# A nanobody against ferredoxin-2

The target is ferredoxin-2, a small iron–sulfur protein of the kind that carries electrons.

Target sequence: MTYVVTDNCIACKYTDCVEVCPVDCFYEGENTLVIHPDECIDCGVCEPECPADAIRPDTEPGMEDWVEFNRTYASQWPVITIKKDPMPDHKKYDGETGKREKYFSPNPGTGD

Starting nanobody sequence: QVQLVESGGGLVQAGGSLRLSCAASGSIDSILLTGWYRQAPGKERELVAAILDATGYTYYADSVKGRFTISRDNAKNTVYLQMNSLKPEDTAVYYCAARVRGERYPYWGQGTQVTVSS

Backbone model:
Amino acid sequence: MTYVVTDNCIACKYTDCVEVCPVDCFYEGENTLVIHPDECIDCGVCEPECPADAIRPDTEPGMEDWVEFNRTYASQWPVITIKKDPMPDHKKYDGETGKREKYFSPNPGTGD
Amino acid sequence: QVQLVESGGGLVQAGGSLRLSCAASGSIDSILLTGWYRQAPGKERELVAAILDATGYTYYADSVKGRFTISRDNAKNTVYLQMNSLKPEDTAVYYCAARVRGERYPYWGQGTQVTVSS
Repeated sequence: MTYVVTDNCIACKYTDCVEVCPVDCFYEGENTLVIHPDECIDCGVCEPECPADAIRPDTEPGMEDWVEFNRTYASQWPVITIKKDPMPDHKKYDGETGKREKYFSPNPGTGD
Repeated sequence: QVQLVESGGGLVQAGGSLRLSCAASGSIDSILLTGWYRQAPGKERELVAAILDATGYTYYADSVKGRFTISRDNAKNTVYLQMNSLKPEDTAVYYCAARVRGERYPYWGQGTQVTVSS
């Protein structure tokens, strides 16, 4: 069981969540974050920290594709443990749906 | 800088209770999460309970759910771990740790020994 980062993070990337993770299992993309599902201890402390409500438990219906999305990129992207500024246009994209198909970048972020 | 001092460990019989304290000093307003970890001889350190500073959200490992309670006293800047129904398997050194805004690594206390006899 794990938490995963979902669509609401894309193009916003608030990063409030990363500093509370006790196992440092967040990885940074160019315009979103992911959780490594196999490193996550299912503690849930990150969920209330996200302003965009982007972090969900894998037990929520419909999360299977998001689990694999997180696993795919967590193996490729650098670790992030310190909060950064959000994406420049985050207010424009906050609350928009379907961002994975429209805006997602597979490129890595800079990490720590 | 944050400094953490644990207290309250000791020897207790199975079924008994202990309360651990983690007193924080220094730049305490920057603390985001306080956790209790334990490490038994020959085992890896494991997180047993945590509390978010801002919301009071709590986490418990499955092995301690229903028996341990984490809480915070803001007036004393102290986080507690109430340990009830103790088992020999709970025997370990217990450490508190704090994750702090803008810092990569948590601050750790010195540890306090808890020994549960059968």

The site on the target has a largely nonpolar middle, including Val20, Pro22, Cys43, Gly44, Val45 and Pro48, among the acidic residues Glu19, Asp24, Glu49 and Asp112. The nanobody meets it with its three binding loops, CDR1, CDR2 and CDR3, and with framework residue Leu47. Numbering is sequential along each chain and follows no antibody scheme.

All structures here, and all gains, losses and ties in binding, are computed rather than measured. Each mutant is made from the running best and compared with it, and every substitution is in the binder.

## The binding loops across the site

Does the Arg99→Asn/Arg101→His/Arg104→Met mutant outperform the starting design at binding?

Prediction: No, it underperforms badly. In the starting CDR3, Arg99 forms a salt bridge with target Asp24 and hydrogen bonds to the backbone of Glu19 and Cys21. Binder Arg104 pairs with target Asp112, while Arg101 only grazes target Glu19. The mutant cannot be placed reliably, plausibly because it sheds so much positive charge opposite an acidic surface.

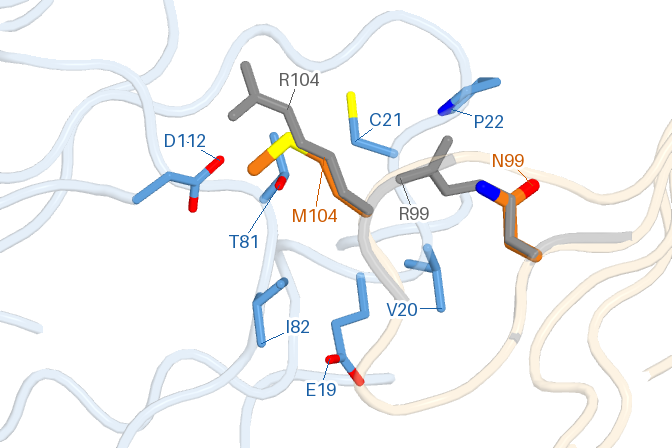
Arg104→Met and Arg99→Asn are laid onto the earlier pose, with old side chains gray, new ones orange and target residues, including Glu19, Cys21 and Asp112, blue. In every panel, a dashed line is a polar contact in that particular model; the description keeps to bonds found in a majority of the models.

Can I order Leu32→Phe/Tyr57→Val/Tyr59→Met without worrying about losing binding?

Prediction: No, binding likely drops sharply. Leu32 in CDR1 rests against target Glu19 and Val20. In CDR2, Tyr57 hydrogen bonds to the backbone of target Cys43 and covers Gly44 and Val45, while Tyr59 leans on that same cysteine. No dependable complex emerges for the mutant. Valine has no hydroxyl to keep the hydrogen bond, but any of these substitutions could be responsible.

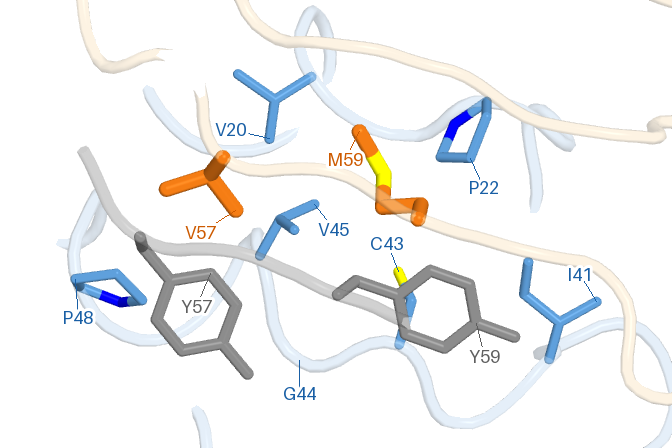
Tyr59→Met and Tyr57→Val are shown with target Ile41, Cys43, Gly44 and Val45.

After Leu33→Thr, does binding to the target go down?

Prediction: Yes, it goes down a long way. Leu33 in CDR1 makes a hydrophobic contact with target Val45, and with threonine there the binding geometry becomes uncertain. A shorter, more polar side chain probably covers the valine poorly.

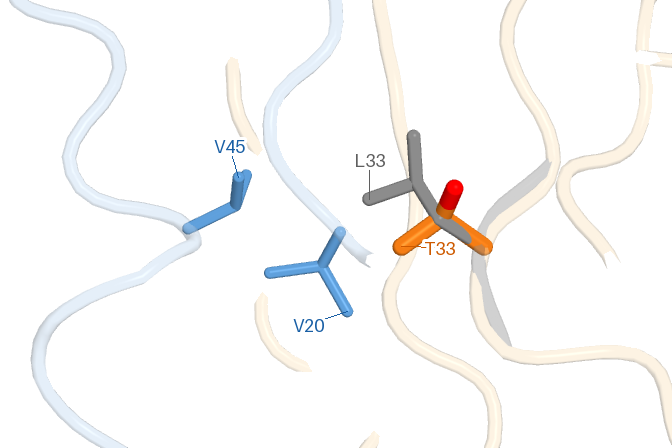
Leu33→Thr is laid onto the earlier pose beside target Val20 and Val45.

Does Ala54→Arg/Arg99→Lys/Glu103→Arg improve binding to the target?

Prediction: Yes, and this mutant becomes the running best. Ala54 in CDR2 has no lasting contact, whereas Arg54 forms a salt bridge with target Glu49 and a hydrogen bond to the backbone of Pro48. Lys99 keeps the links to target Asp24, Val20 and Cys21 but loses the hydrogen bond to Glu19. Arg103 only brushes target Ile82, and binder Leu47 gains contact with target Ile41. The new bonds and the more positive charge may both help.

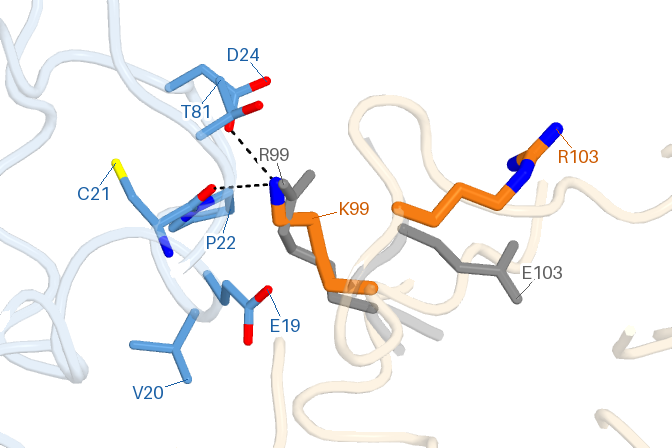
Arg99→Lys and Glu103→Arg appear with target Glu19, Cys21, Asp24 and Thr81.

## CDR3 and target Asp24

Does the Lys99→Asp/Arg101→Asn mutant bind better than the running best?

Prediction: No, it does far worse. Lys99 pairs with target Asp24, and Arg101 makes only glancing contact with target Glu19. The mutant has no trustworthy placement, but in the old arrangement Asp99 would face another carboxylate, probably turning attraction into repulsion.

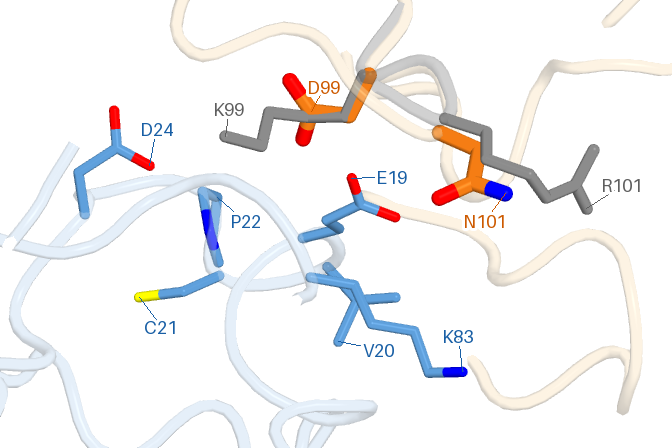
Lys99→Asp and Arg101→Asn are superimposed on the earlier pose near target Glu19, Asp24 and Lys83.

Is Lys99→Met safe to order if I want to keep binding?

Prediction: No, binding likely falls steeply. Methionine is about as long as lysine, but it can neither form the salt bridge to target Asp24 nor donate the hydrogen bond to the Cys21 backbone. This substitution alone leaves the complex unresolved, suggesting that the charged tip is what matters.

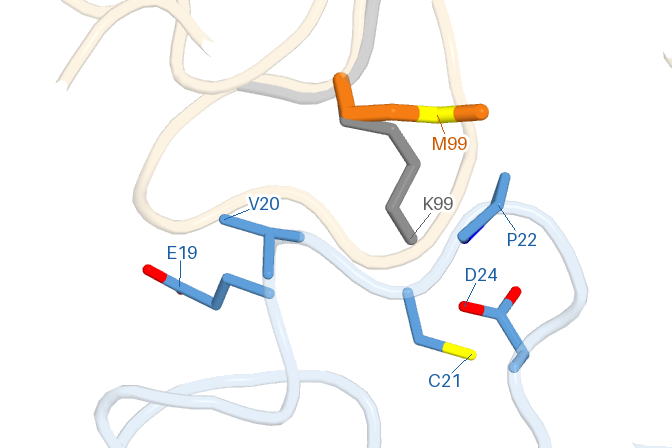
Lys99→Met is laid onto the earlier pose with target Val20, Cys21 and Asp24.

## The nonpolar middle and its borders

Does binding go down after Leu33→Tyr?

Prediction: Yes, by a large margin. The leucine that touches target Val45 gives way to a bulky ring with a hydroxyl, and no convincing binding mode remains. Since the smaller threonine also fares poorly, the position appears to need a nonpolar side chain of a particular size.

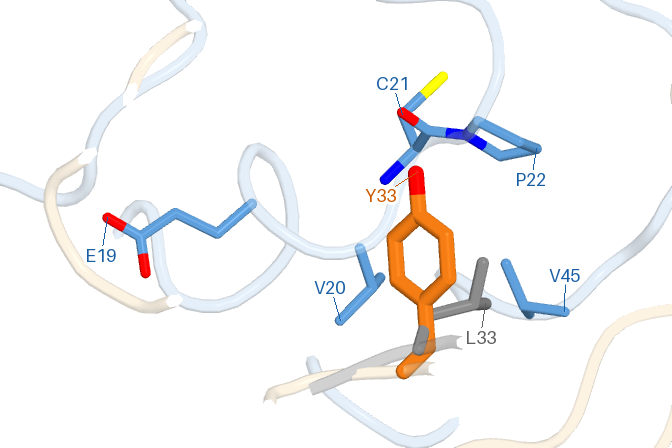
Leu33→Tyr is shown with target Val20, Pro22 and Val45.

Does Arg54→Thr/Tyr59→Glu/Lys99→Gly strengthen binding?

Prediction: No, it makes binding much worse. The substitutions remove the positive partners of target Glu49 and Asp24 and put an acid where a ring lay against target Cys43. The new contacts cannot be established. Losing Lys99 might be enough, given the methionine result, so this says little about threonine at binder position 54.

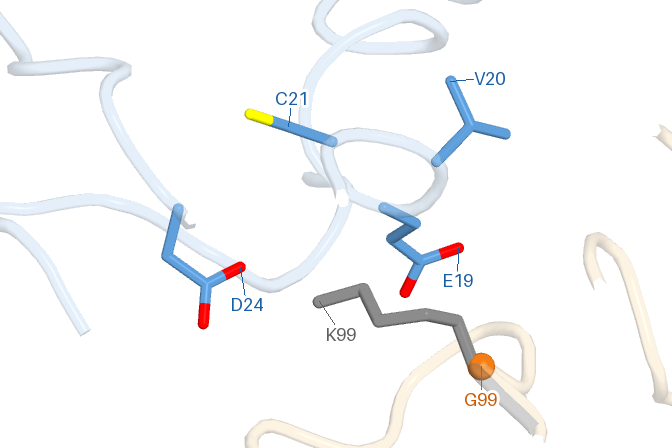
Lys99→Gly is superimposed on the earlier pose beside target Glu19, Val20, Cys21 and Asp24.

Does the Leu33→Ile/Arg101→Tyr/Gly102→Ile mutant outperform the running best?

Prediction: No, it falls far short. Beforehand, Leu33 touches target Val45, and the backbone of Gly102 hydrogen bonds to target Glu19, which Arg101 skims. Afterwards there is no reliable fit. Isoleucine branches close to the backbone and could disturb either the CDR1 packing or the CDR3 turn, but these effects are not separated.

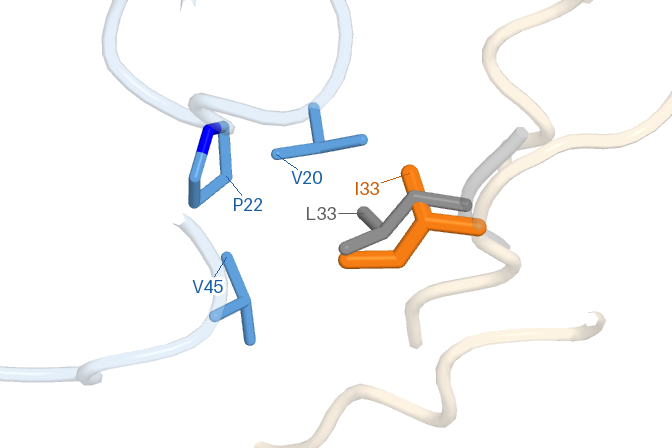
Leu33→Ile appears with target Val20, Pro22 and Val45.

Can I order Leu32→Thr/Arg54→Gly/Arg104→His and expect to keep binding?

Prediction: No, a large loss is likely. In the running best, these binder positions contact target Glu19, Glu49 and Asp112 respectively, the arginines through salt bridges. The mutant's position on the target is uncertain. Glycine has no side chain and histidine is mostly neutral, so lost charge pairing is one plausible cause.

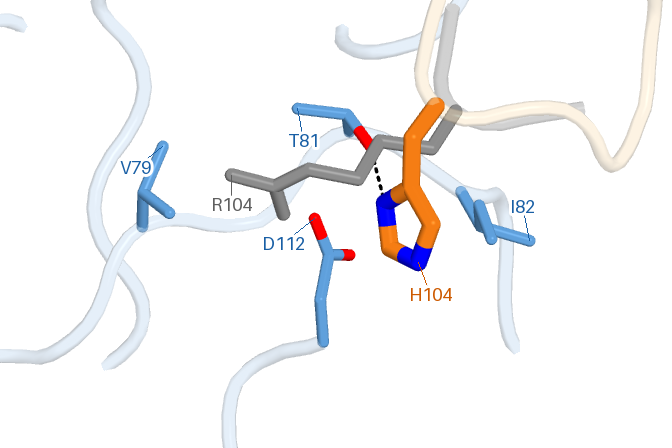
Arg104→His is shown with target Val79, Thr81, Ile82 and Asp112.

After Tyr59→Trp/Gly102→Tyr/Arg104→Tyr, does binding decline?

Prediction: Yes, it goes down. Trp59 keeps the contact with target Cys43 and extends to Ile41, and Tyr102 retains the backbone hydrogen bond to target Glu19. Tyr104 merely rests against target Asp112, where arginine made a salt bridge. That loss may outweigh the added packing.

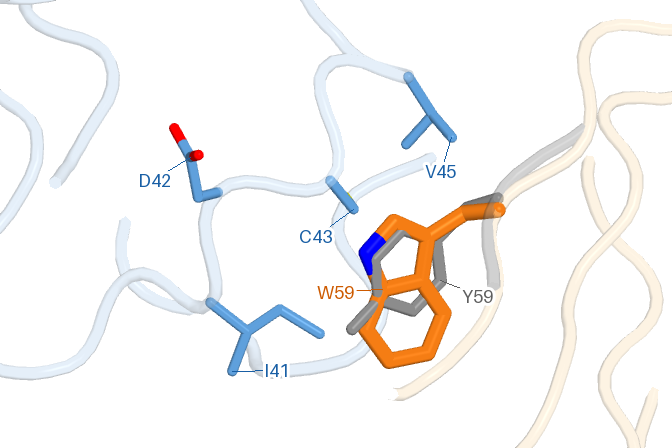
Tyr59→Trp appears beside target Ile41, Asp42, Cys43 and Val45.

Does Leu32→Asn/Leu52→Tyr/Arg103→Thr improve binding?

Prediction: No, binding becomes far weaker. Leu32 lies against target Glu19, Leu52 in CDR2 against target Val20 and Glu49, and Arg103 scarcely reaches target Ile82. The mutant yields no credible complex. Making one leucine polar and enlarging the other may spoil a close fit.

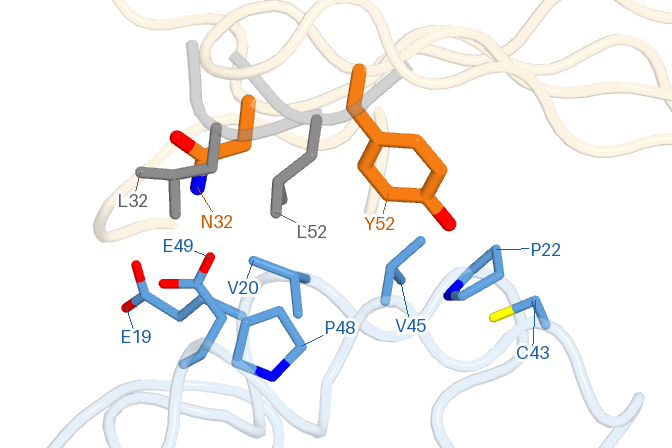
Leu52→Tyr and Leu32→Asn are shown with target Glu19, Val20, Val45 and Glu49.

## CDR2 and the neighboring loops

Does the Thr55→Val mutant outperform the running best at binding?

Prediction: Yes, by a wide margin, and it becomes the running best. Thr55 has no persistent target contact, but Val55 settles against target Pro48. Valine has nearly the shape of threonine, with a methyl in place of the hydroxyl, so the gain probably comes from offering a nonpolar surface to the proline ring.

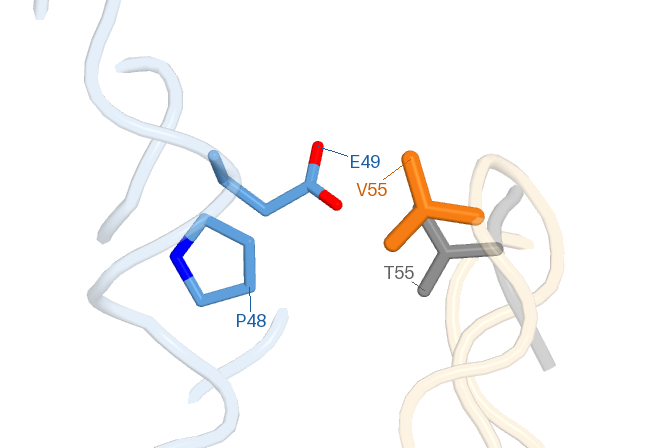
Thr55→Val appears beside target Pro48 and Glu49.

Can I order Leu32→Ile/Leu33→Phe/Tyr57→Ser without risking binding?

Prediction: No, binding likely drops a great deal. The leucines contact target Glu19 and Val45, while Tyr57 spans target Gly44, Val45 and Pro48 and bonds to the Cys43 backbone. No clear arrangement is found for the mutant. Serine is probably too short to do the tyrosine's work, and the reshaped CDR1 may also fit poorly.

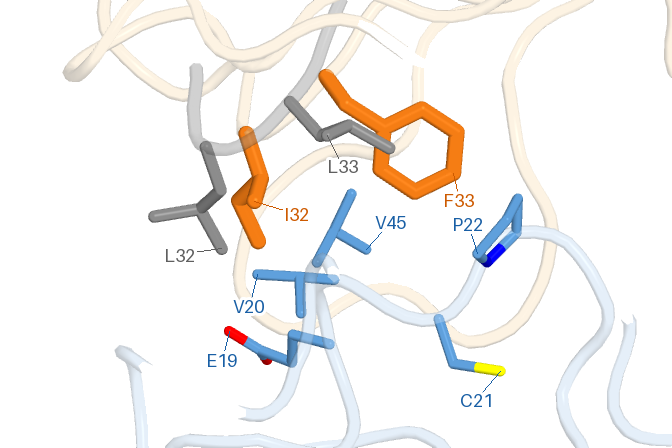
Leu33→Phe and Leu32→Ile are shown with target Glu19, Val20, Pro22 and Val45.

After Arg54→Ala, does binding go down?

Prediction: Yes, it goes down sharply. Restoring the original alanine removes the salt bridge to target Glu49 and the hydrogen bond to the Pro48 backbone. Binder Val55 also loses its contact with that proline, which suggests that a polar anchor at position 54 holds this part of CDR2 against the target.

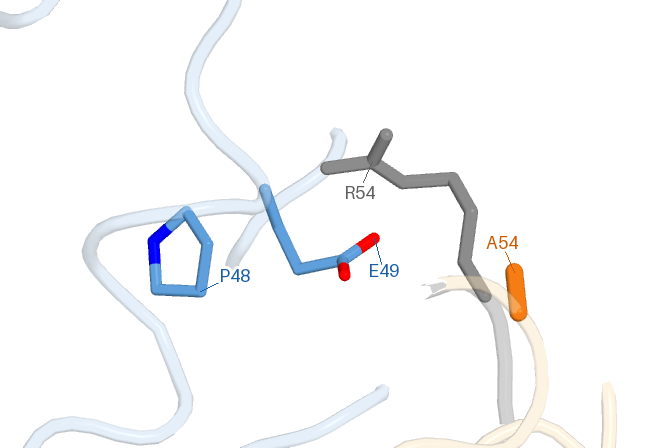
Arg54→Ala appears with target Pro48 and Glu49.

Does Tyr59→Phe improve binding to the target?

Prediction: No, it is roughly neutral, and the running best keeps Tyr59. Either ring lies against target Cys43, so the hydroxyl seems to add little.

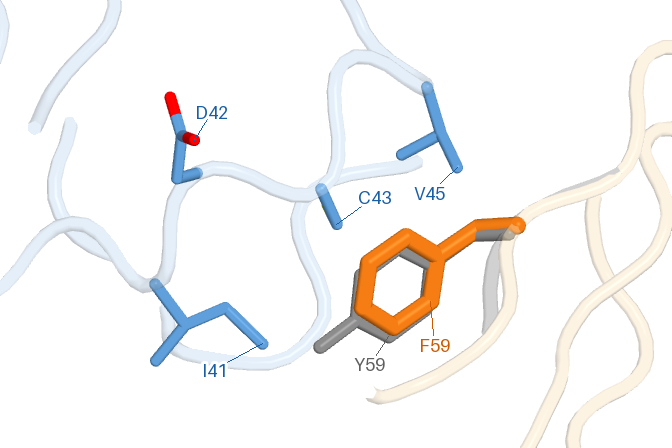
Tyr59→Phe is shown beside target Ile41, Asp42, Cys43 and Val45.

Does the Leu32→Met/Tyr57→Ile/Gly102→Phe mutant bind better than the running best?

Prediction: No, it underperforms greatly. Ile57 still touches target Pro48 but loses Gly44, Val45 and the hydrogen bond to Cys43, and binder Leu52 and Val55 both lose contact with the proline. Position 32 shifts from target Glu19 to Val20, while Phe102 keeps the backbone bond to Glu19. Binder Leu33 gains contact with target Val20, and Arg101 a salt bridge with target Glu19, but these apparently cannot offset the disruption of CDR2.

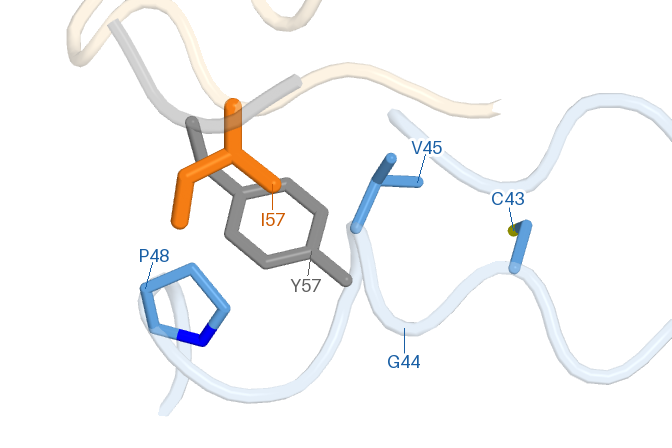
Tyr57→Ile appears with target Cys43, Gly44, Val45 and Pro48.

Can I order Arg54→Ser/Tyr105→Leu without worrying about losing binding?

Prediction: Yes, binding should improve, and this mutant becomes the running best. Ser54 hydrogen bonds to target Glu49, replacing arginine's salt bridge and its bond to the Pro48 backbone. Positive charge therefore seems dispensable here if a polar link remains. Neither residue at position 105 in CDR3 holds a target contact. The contacts do not explain the gain, and neither substitution can be credited alone.

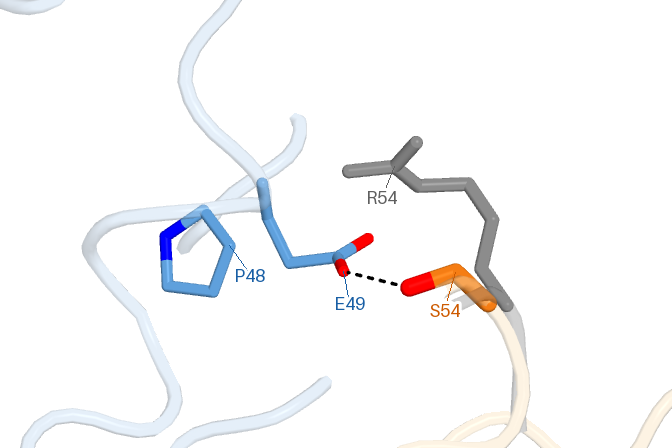
Arg54→Ser is shown beside target Pro48 and Glu49.

Does binding fall after Leu32→Ile?

Prediction: Yes, it falls a long way. Ile32 touches target Glu19 and Val20 just as leucine does. Binder Leu33, Leu47 and Lys99 even gain contacts, with target Val20, Ile41 and Cys21 respectively. Nothing in these contacts accounts for the loss, though branching near the backbone might strain CDR1.

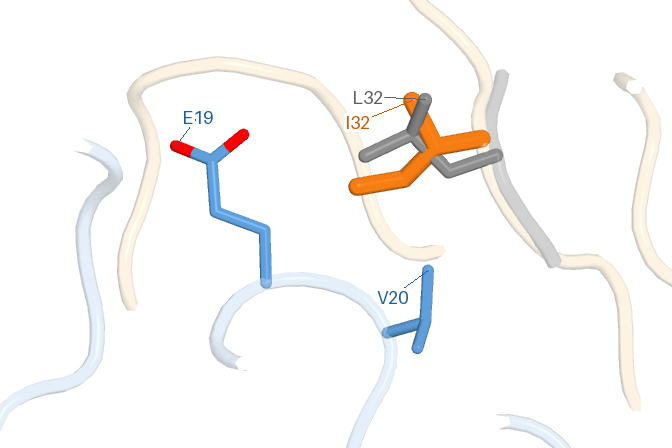
Leu32→Ile appears with target Glu19 and Val20.

## The whole interface

The best design overall carries Ala54→Ser/Thr55→Val/Arg99→Lys/Glu103→Arg/Tyr105→Leu. It is predicted to bind far better than the starting nanobody, and its interface is modelled with confidence.

Final sequence: QVQLVESGGGLVQAGGSLRLSCAASGSIDSILLTGWYRQAPGKERELVAAILDSVGYTYYADSVKGRFTISRDNAKNTVYLQMNSLKPEDTAVYYCAAKVRGRRLPYWGQGTQVTVSS

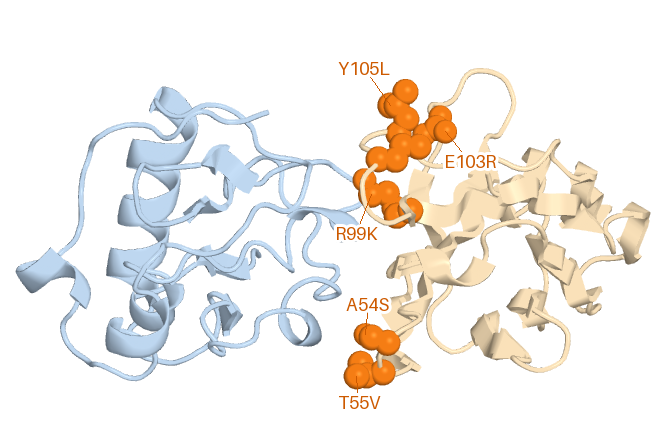
The final complex shows the target in pale blue and the binder in pale orange, with side chains that differ from the start as orange spheres.

The predictions favor closely fitted nonpolar side chains over the middle of the site: binder Leu32, Leu33 and Leu52 around target Val20 and Val45, with Leu47 on target Pro22. Valine at binder position 55, against target Pro48, gives the clearest gain from a single substitution. Binder Tyr57 supplies both packing and a hydrogen bond to the target Cys43 backbone, although it is only ever replaced alongside other residues. At binder position 59, tyrosine and phenylalanine serve about equally well.

At the acidic borders, the predictions favor a positive side chain at binder position 99 for target Asp24, and a hydrogen bond donor such as serine or arginine at position 54 for target Glu49. The backbone of binder Gly102 holds target Glu19. Binder Arg104 is retained, but it ends up against target Thr81, so its earlier salt bridge with Asp112 may not be essential.

The changes to avoid, on these predictions, are removing the charge at binder position 99, leaving position 54 without a polar group, and altering the size or branching of the CDR1 leucines, where even an isomer can be costly.